# An antibody Fv against the strands of a HicB-like antitoxin

A tryptophan on a β-strand, with a tyrosine nearby, marked this site on the target, a HicB-like antitoxin domain-containing protein. All structures and effects described here came from computation rather than measurement.

Target: MRDLITTAEIWKEGSMYTSYCPELDIASCGHTQEEARKNLREVIAIQLEETEKLGTLDDLLNESGYTREGNVIKTGKKIVCFEEIRIPVSIQ

Starting Fv: VH: QVQLVQSGAEVKKPGSSVKVSCKASGYNFLNYVINWVRQAPGQGLEYLGIINPVVGMTNYNEKFKGRVTITADKSTSTAYMELSSLRSEDTAVYYCARNNGLRPKHAYDKDVWGQGTMVTVSS VL: DVVMTQSPLSLPVTLGQPASISCRSSQSVVPSRGVNTLYWFQQRPGQSPRRLIYQASNRDSGVPDRFSGSGSGTDFTLKISRVEAEDVGVYYCMQNLIWTGTFGQGTKLEIK

Here is the predicted structure of the unmutated complex.
């Protein structure tokens, strides 16, 4: 019906990959990076569908900073870059 | 009220399999992972694995990989743990538990444990 | 595999005195994105386990304030400021990097 545009952060912890959506505070996992990404999409979709059935979807979207713009649900925050930065430190 | 109700005690022969059920009620089954934990007589708690019931994703303690299978049935809000190739050292009380949600920064709900299922493996 | 090591394994305590239980992880439990996955459980004789502490330091509802958790990274501590008779049991730390769980060996707390 509509597309949700959001953020997925994926990192490895031991043999598992964790996936996380910071805007919604939803986590999932997988045995590979792609599996963790896929599982996060499914968890998010189901959570949004359940909140719609409960009549609480607008509250969730508003508290998380989403708006509806046509067929797209997205945040007003525009992410302009992600950087890995190198900082030399003098610590023990 | 929030509950996890497990199937009854079982007596099994070595080499057979056991499947323990864990029926959830009083909460949305899809909002929490289900953990499986066992305790041999006089021993500590030992983790078997988890399931994310939304996607069926599991992760197992390496000690049991190949012998343990954890599944979930969304339609009945029931998780299952099956342990195959049973040995006498698998004699234990088996617990299912819900103790964290899928939203890490939100307050955790109170943890809930099943009543435990005694599995006895003897010749 | 993550190994959780508790100390001591046996803890006889005089009633009304403080108790302290250490838990050390073989790998950092420091959460990515601020998610802490360290828990403390209590198991009274003949009962199912009960969570006392989540996210290393947060008490569950109904847990007396004489219980406190602290620590980060690899070193964690459960303290009981004044031990009561009802505190007898086995205490476990458990790490859960969301998707993997590991218990410590347990610390048996007894009244001297």
């Amino acid at each position: 019906m509509r597309d949700l545009i959001t953020t997925a952060e994926i990192w490895k912890e031991g043999s598992m990959y964790t996936s996380y959506c910071p805007e919604l505070d939803i986590a999932s996992c997988g045995h590979t990076q792609e599996e963790a990404r896929k599982n996060l999409r499914e968890v998010i979709a189901i959570q949004l569908e359940e909140t719609e059935k409960l009549g609480t979807l607008d509250d969730l979207l508003n508290e998380s900073g989403y708006t509806r713009e046509g067929n797209v649900i997205k945040t007003g925050k525009k992410i302009v870059c992600f950087e890995e930065i190198r900082i030399p430190v003098s610590i023990q | 009220q929030v509950q996890l109700v497990q199937s009854g005690a079982e007596v099994k022969k070595p080499g057979s399999s056991v499947k323990v059920s864990c029926k959830a009620s009083g909460y949305n089954f899809l909002n929490y992972v289900i953990n499986w934990v066992r305790q041999a007589p006089g021993q500590g708690l030992e983790y078997l694995g988890i399931i994310n019931p939304v996607v069926g994703m599991t992760n197992y303690n390496e000690k049991f990989k190949g012998r343990v299978t954890i599944t979930a049935d969304k339609s009945t809000s029931t998780a299952y743990m099956e342990l195959s190739s049973l040995r006498s050292e698998d004699t234990a009380v088996y617990y299912c538990a819900r103790n964290n949600g899928l939203r890490p920064k939100h307050a955790y709900d109170k943890d809930v444990w099943g009543q435990g299922t005694m599995v006895t493996v003897s010749s | 595999d993550v190994v959780m090591t508790q100390s001591p394994l046996s803890l006889p305590v005089t009633l009304g005195q403080p108790a302290s239980i250490s838990c050390r992880s073989s790998q950092s439990v420091v959460p990515s994105r601020g998610v802490n996955t360290l828990y403390w459980f209590q198991q009274r004789p003949g009962q199912s386990p009960r969570r006392l502490i989540y996210q290393a330091s947060n008490r569950d509802s109904g847990v007396p304030d004489r219980f406190s958790g602290s620590g980060s990274g690899t070193d964690f501590t459960l303290k009981i400021s004044r031990v009561e008779a009802e505190d007898v049991g086995v205490y476990y730390c458990m790490q859960n990097l969301i998707w993997t769980g590991t218990f410590g060996q347990g610390t048996k707390l007894e009244i001297k």

Numbering runs sequentially along each chain; binder residues carry VH or VL, and target residues have no prefix. Initially, CDR-H3 lay along target residues L24 to A27, CDR-H2 reached H31 and the helix beyond it, and the VL loops covered W11 and neighboring strands. Each design was built on and compared with the reference, the best design up to that point.

## The CDR-H3 edge and the VL loops

VH K105Y + VL S32K gave a far poorer predicted binder. In the reference, VH K105 had rested against D25 and bonded to it through the backbone, while VL S32 touched W11. The variant could not be placed reliably, leaving the cause unresolved.

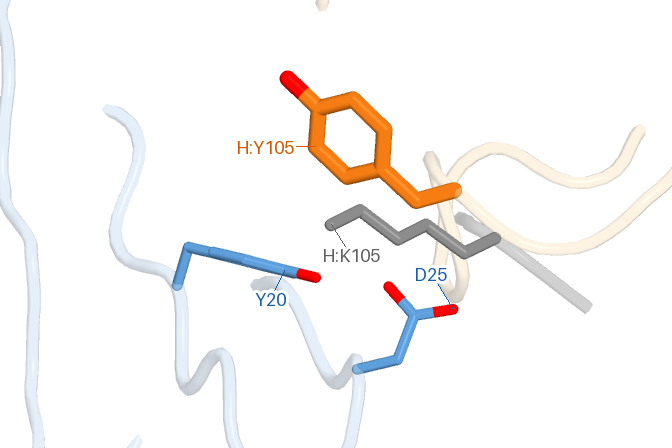
VH K105Y is shown near Y20 and D25, with the old side chain gray, the new one orange and target residues blue. Throughout, dashed lines are the polar contacts of just the one model drawn; the text counts only contacts that most of the models share.

VH P104T was expected to hurt. The proline had nestled against Y20, D25 and A27. No dependable pose emerged for threonine, but the ring plausibly supplied both a fitting surface and a restraint on the loop.

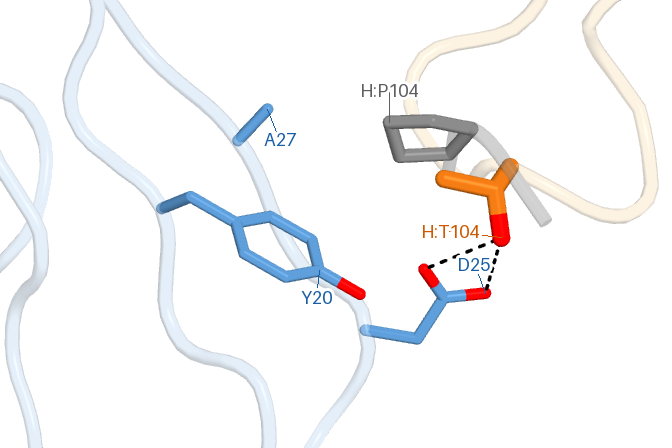
VH P104T is shown with Y20, D25 and A27.

VL S32G + VL W99F made a poorer predicted binder, with an uncertain placement. VL W99 had covered A27, S28 and C29 and hydrogen-bonded to T18 and the S28 backbone. Phenylalanine lacks the indole donor, although the glycine beside W11 could also have been responsible.

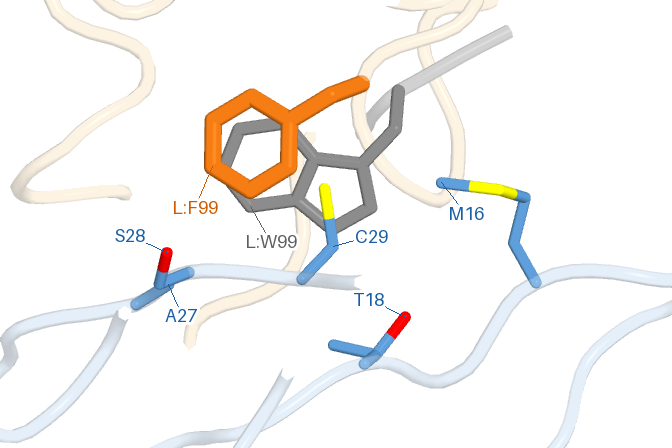
VL W99F appears with M16, T18, A27, S28 and C29.

## The surfaces around M16 and W11

VH M57F + VL I98A left predicted binding about the same. Phenylalanine kept methionine's contacts with G30, H31 and E35 and added M16 and C29. Alanine met E13 and M16, whereas isoleucine had grazed T18 and A27. Elsewhere, VH H106 lost its backbone bond to D25. Neither replacement was kept.

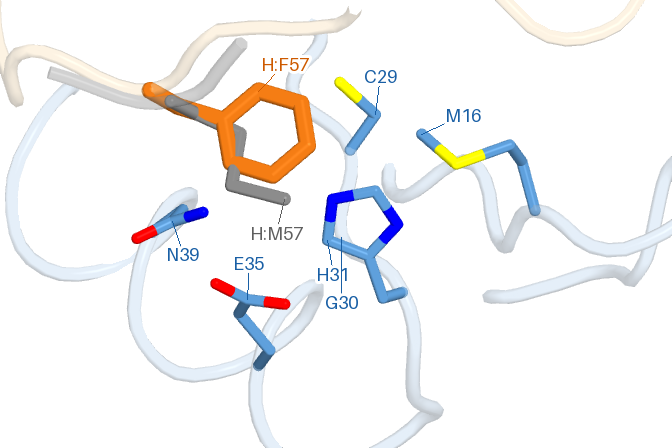
VH M57F is drawn among M16, C29, G30, H31 and E35.

VL S32F produced a better predicted binder and became the reference. Both side chains touched W11, but an aromatic ring probably offered the indole a broader nonpolar partner than serine did. In CDR-H2, VH M57 also picked up M16 and C29.

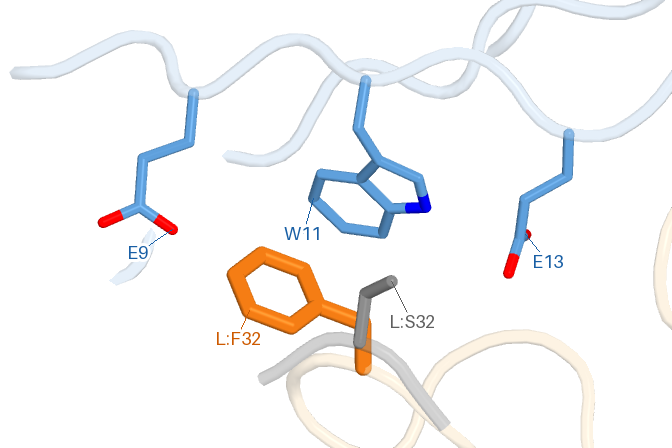
VL S32F is shown beside E9, W11 and E13.

VH N52I + VL P31N was expected to help, and both were carried forward. Their own contacts were faint: VH 52 went from brushing S28 and V43 to brushing S28 and C29, and VL 31, previously without a steady partner, just reached E13. Meanwhile, VL F32 gained packing and a backbone bond with E13, and VH N59 reached H31. These gains may have outweighed VL R33 losing its E9 salt bridge and W11 contact, and VH H106 its backbone bond to D25.

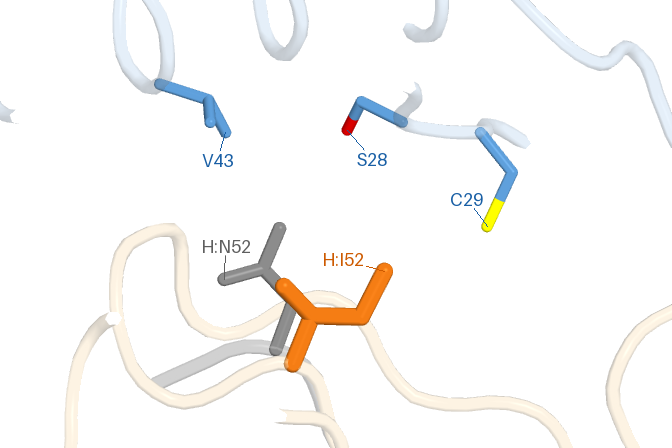
VH N52I appears with S28, C29 and V43.

## CDR-H2 against H31 and the helix

VH T58V + VH N59S made no appreciable difference to predicted binding, and the reference stood. The bond from VH 58 to H31 survived, as suited a backbone interaction. Serine only skimmed M16 and H31, suggesting that asparagine's closer fit contributed little.

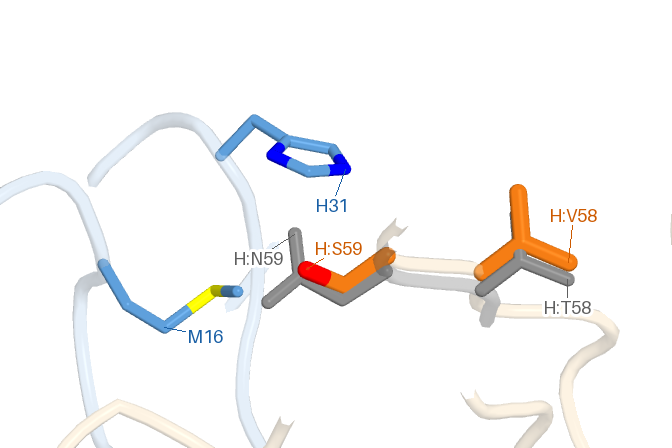
VH T58V + VH N59S is shown with M16 and H31.

With VH V55H, predicted binding was again about level, so valine stayed. It had leaned on N39 and E42 in the helix. Histidine kept N39 and exchanged the E42 contact for a hydrogen bond to S28, apparently an even trade.

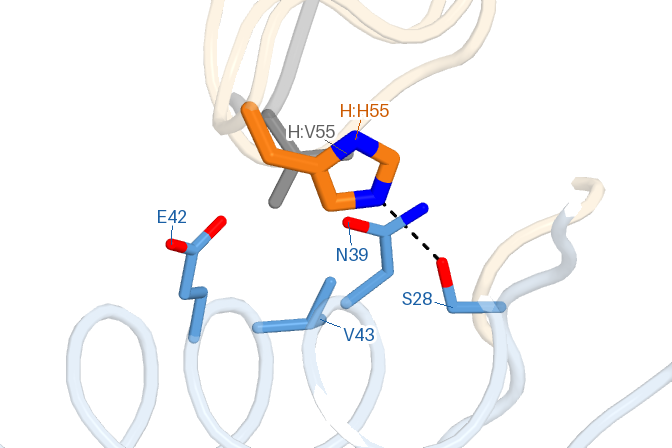
VH V55H is drawn near S28, N39, E42 and V43.

VH M57H was expected neither to help nor to hurt, and was not retained. Histidine held on to C29, G30 and H31, and its new hydrogen bond to E35 perhaps compensated for giving up M16.

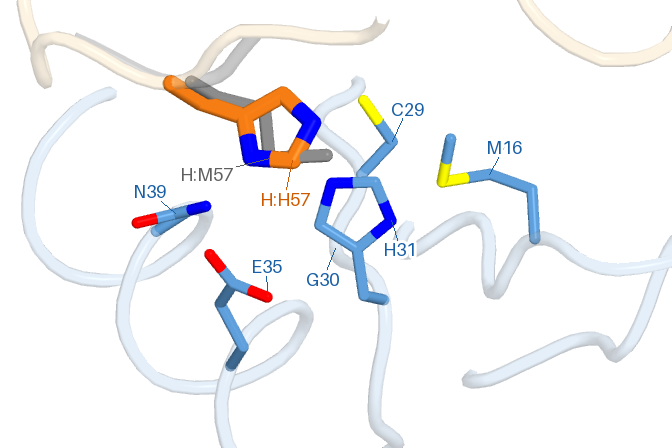
VH M57H appears among M16, C29, G30, H31 and E35.

VH N59H gave a comparable predicted binder and was also set aside. Histidine kept M16 but let go of H31, while VL I98 gained a contact with E13. This position seemed to tolerate modest changes in size.

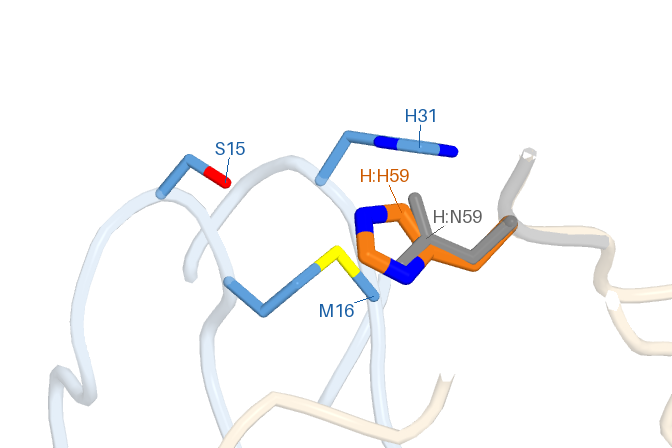
VH N59H is shown with S15, M16 and H31.

## Across the strands, from D25 to E13

VH P104R + VL F32I was expected to hurt badly. Arginine contacted D25 and paired backbones with it but abandoned proline's Y20 and A27 contacts; VH K105 packing and the VH H106 hydrogen bond at D25 went too. Isoleucine retained W11 and the backbone bond to E13, but lost packing against E13, T18 and Y20. Although VL R33 regained W11, both replacements had withdrawn from Y20, a possible reason for the size of the loss.

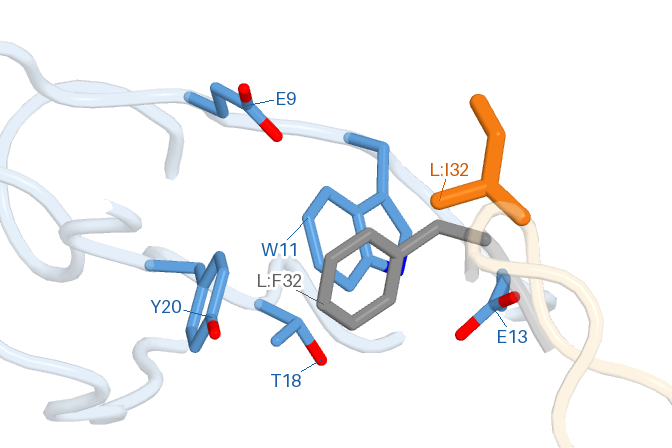
VL F32I is drawn with W11, E13, T18 and Y20.

VH M57F + VL I98S yielded a better predicted binder, which became the reference. Phenylalanine added E35 to methionine's contacts. Serine exchanged packing against M16 for hydrogen bonds to the E13 and S15 backbone, and VL L97 settled against E13. Since VH M57F had been neutral alongside VL I98A, the hydroxyl was an attractive explanation, but the reference had changed in between and neither replacement was isolated.

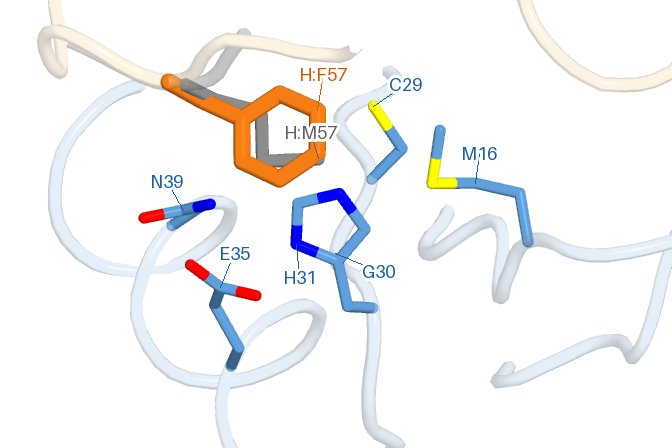
VH M57F is shown among M16, C29, G30, H31 and E35.

VH K105F + VH H106L made the predicted binder poorer. Phenylalanine kept the backbone bond to D25 but shifted its packing to Y20. Leucine touched D25 and bonded through its backbone, yet could not reproduce histidine's side-chain hydrogen bond. The carboxylate probably preferred polar or basic neighbors to a hydrophobic pair.

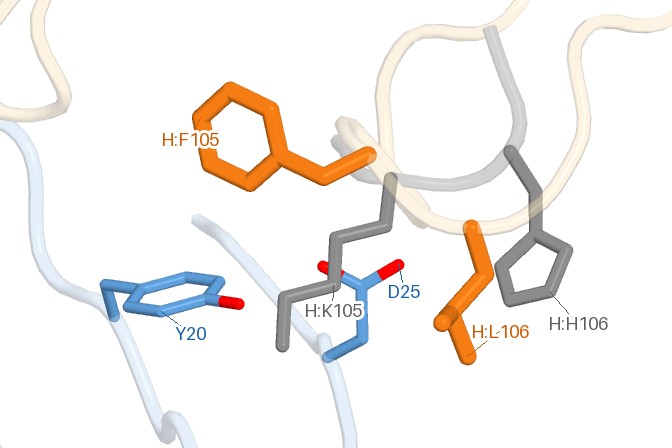
VH K105F + VH H106L appears beside Y20 and D25.

VH L102I + VL W99N was expected to hurt as well. Isoleucine preserved the backbone pairing with A27 but lost V43. Asparagine scarcely reached C29, where tryptophan had spanned M16, A27, S28 and C29 and bonded to T18. VL S98 gained M16 but lost its S15 bond. Reduced nonpolar coverage at either position could have accounted for the result.

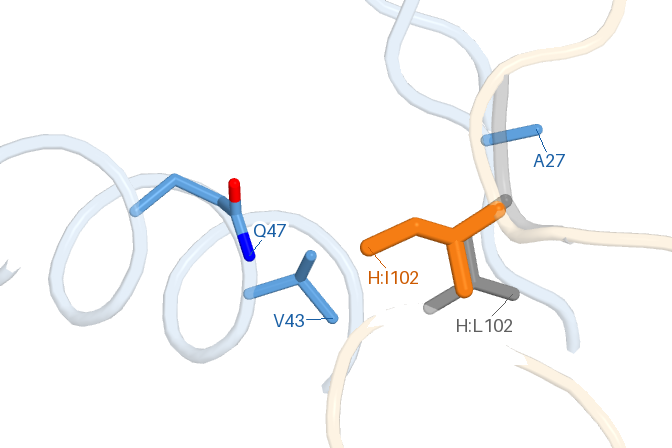
VH L102I is drawn with A27, V43 and Q47.

## The S15 turn and the aromatic patch

VH N59Y was a poorer predicted binder than the reference. Tyrosine lay against M16 and H31 and bonded to S15, but asparagine's hydrogen bond to H31 disappeared, as did the bond from VL S98 to S15. Serine and histidine had been tolerated before VL S98 arrived, so the larger ring may have disturbed that residue's hold on the turn.

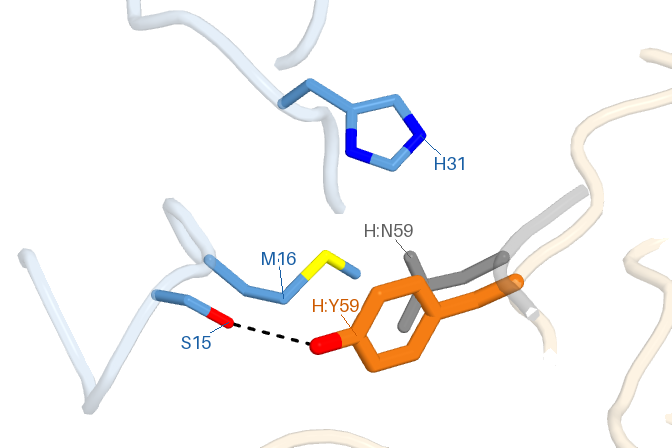
VH N59Y is shown near S15, M16 and H31.

On its own, VL F32L was expected to hurt. Leucine maintained the W11 and E13 interactions but fell short of T18 and Y20. Hydrophobicity alone therefore seemed insufficient, and the reach and flat face of the ring probably mattered.

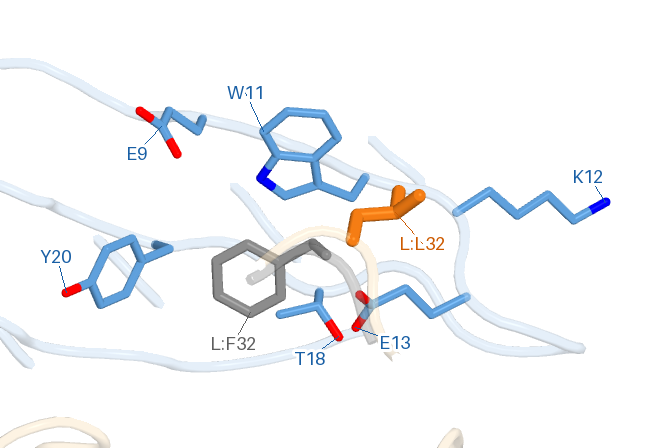
VL F32L appears with W11, E13, T18 and Y20.

VL F32I + VL L97V also gave a poorer predicted binder. Isoleucine missed T18 and Y20, as leucine had. The shorter valine hardly reached E13, and VL S98 lost its S15 bond, so both replacements may have contributed.

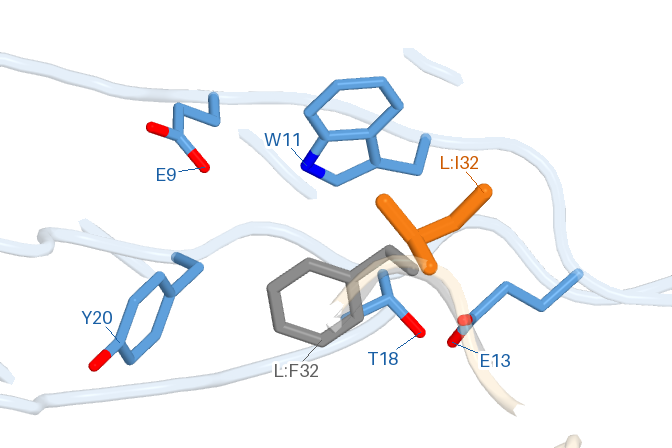
VL F32I is shown beside W11, E13, T18 and Y20.

## The whole interface

The best design carried VH N52I + VH M57F + VL P31N + VL S32F + VL I98S. It was a far better predicted binder than the start, with a confidently modelled interface.

Its sequence: VH: QVQLVQSGAEVKKPGSSVKVSCKASGYNFLNYVINWVRQAPGQGLEYLGIIIPVVGFTNYNEKFKGRVTITADKSTSTAYMELSSLRSEDTAVYYCARNNGLRPKHAYDKDVWGQGTMVTVSS VL: DVVMTQSPLSLPVTLGQPASISCRSSQSVVNFRGVNTLYWFQQRPGQSPRRLIYQASNRDSGVPDRFSGSGSGTDFTLKISRVEAEDVGVYYCMQNLSWTGTFGQGTKLEIK

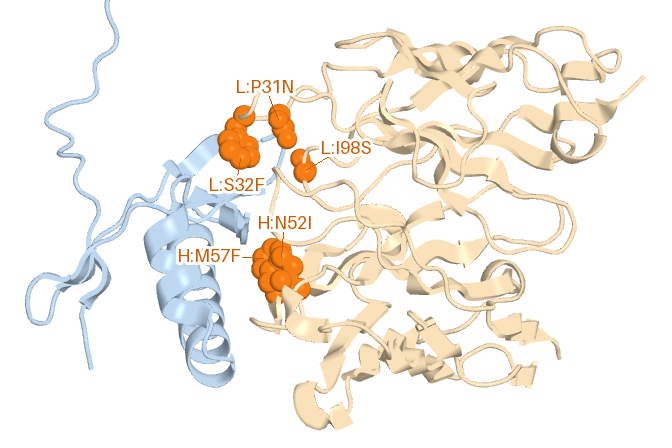
The whole complex is shown with the target pale blue, the binder pale orange and side chains that differ from the start as orange spheres.

The predictions favored aromatic cover over the strands: phenylalanine at VL 32 across W11, E13, T18 and Y20, and tryptophan at VL 99 over M16 and A27 to C29. Along the D25 strand, they favored leucine at VH 102, proline at VH 104 and polar or basic side chains at VH 105 and 106. Near E13, the preferred combination was leucine at VL 97 with a small hydrogen-bonding residue at VL 98. Of these preferences, only VL F32 and VH P104 rested on single replacements.

CDR-H2 was more permissive, accepting histidine at VH 55, 57 or 59, and phenylalanine at VH 57. The predictions argued against tyrosine at VH 59, an aliphatic substitute for the VL 32 ring and removal of the VH 104 proline, and against combinations that shrank VL W99 or put a hydrophobic pair beside D25.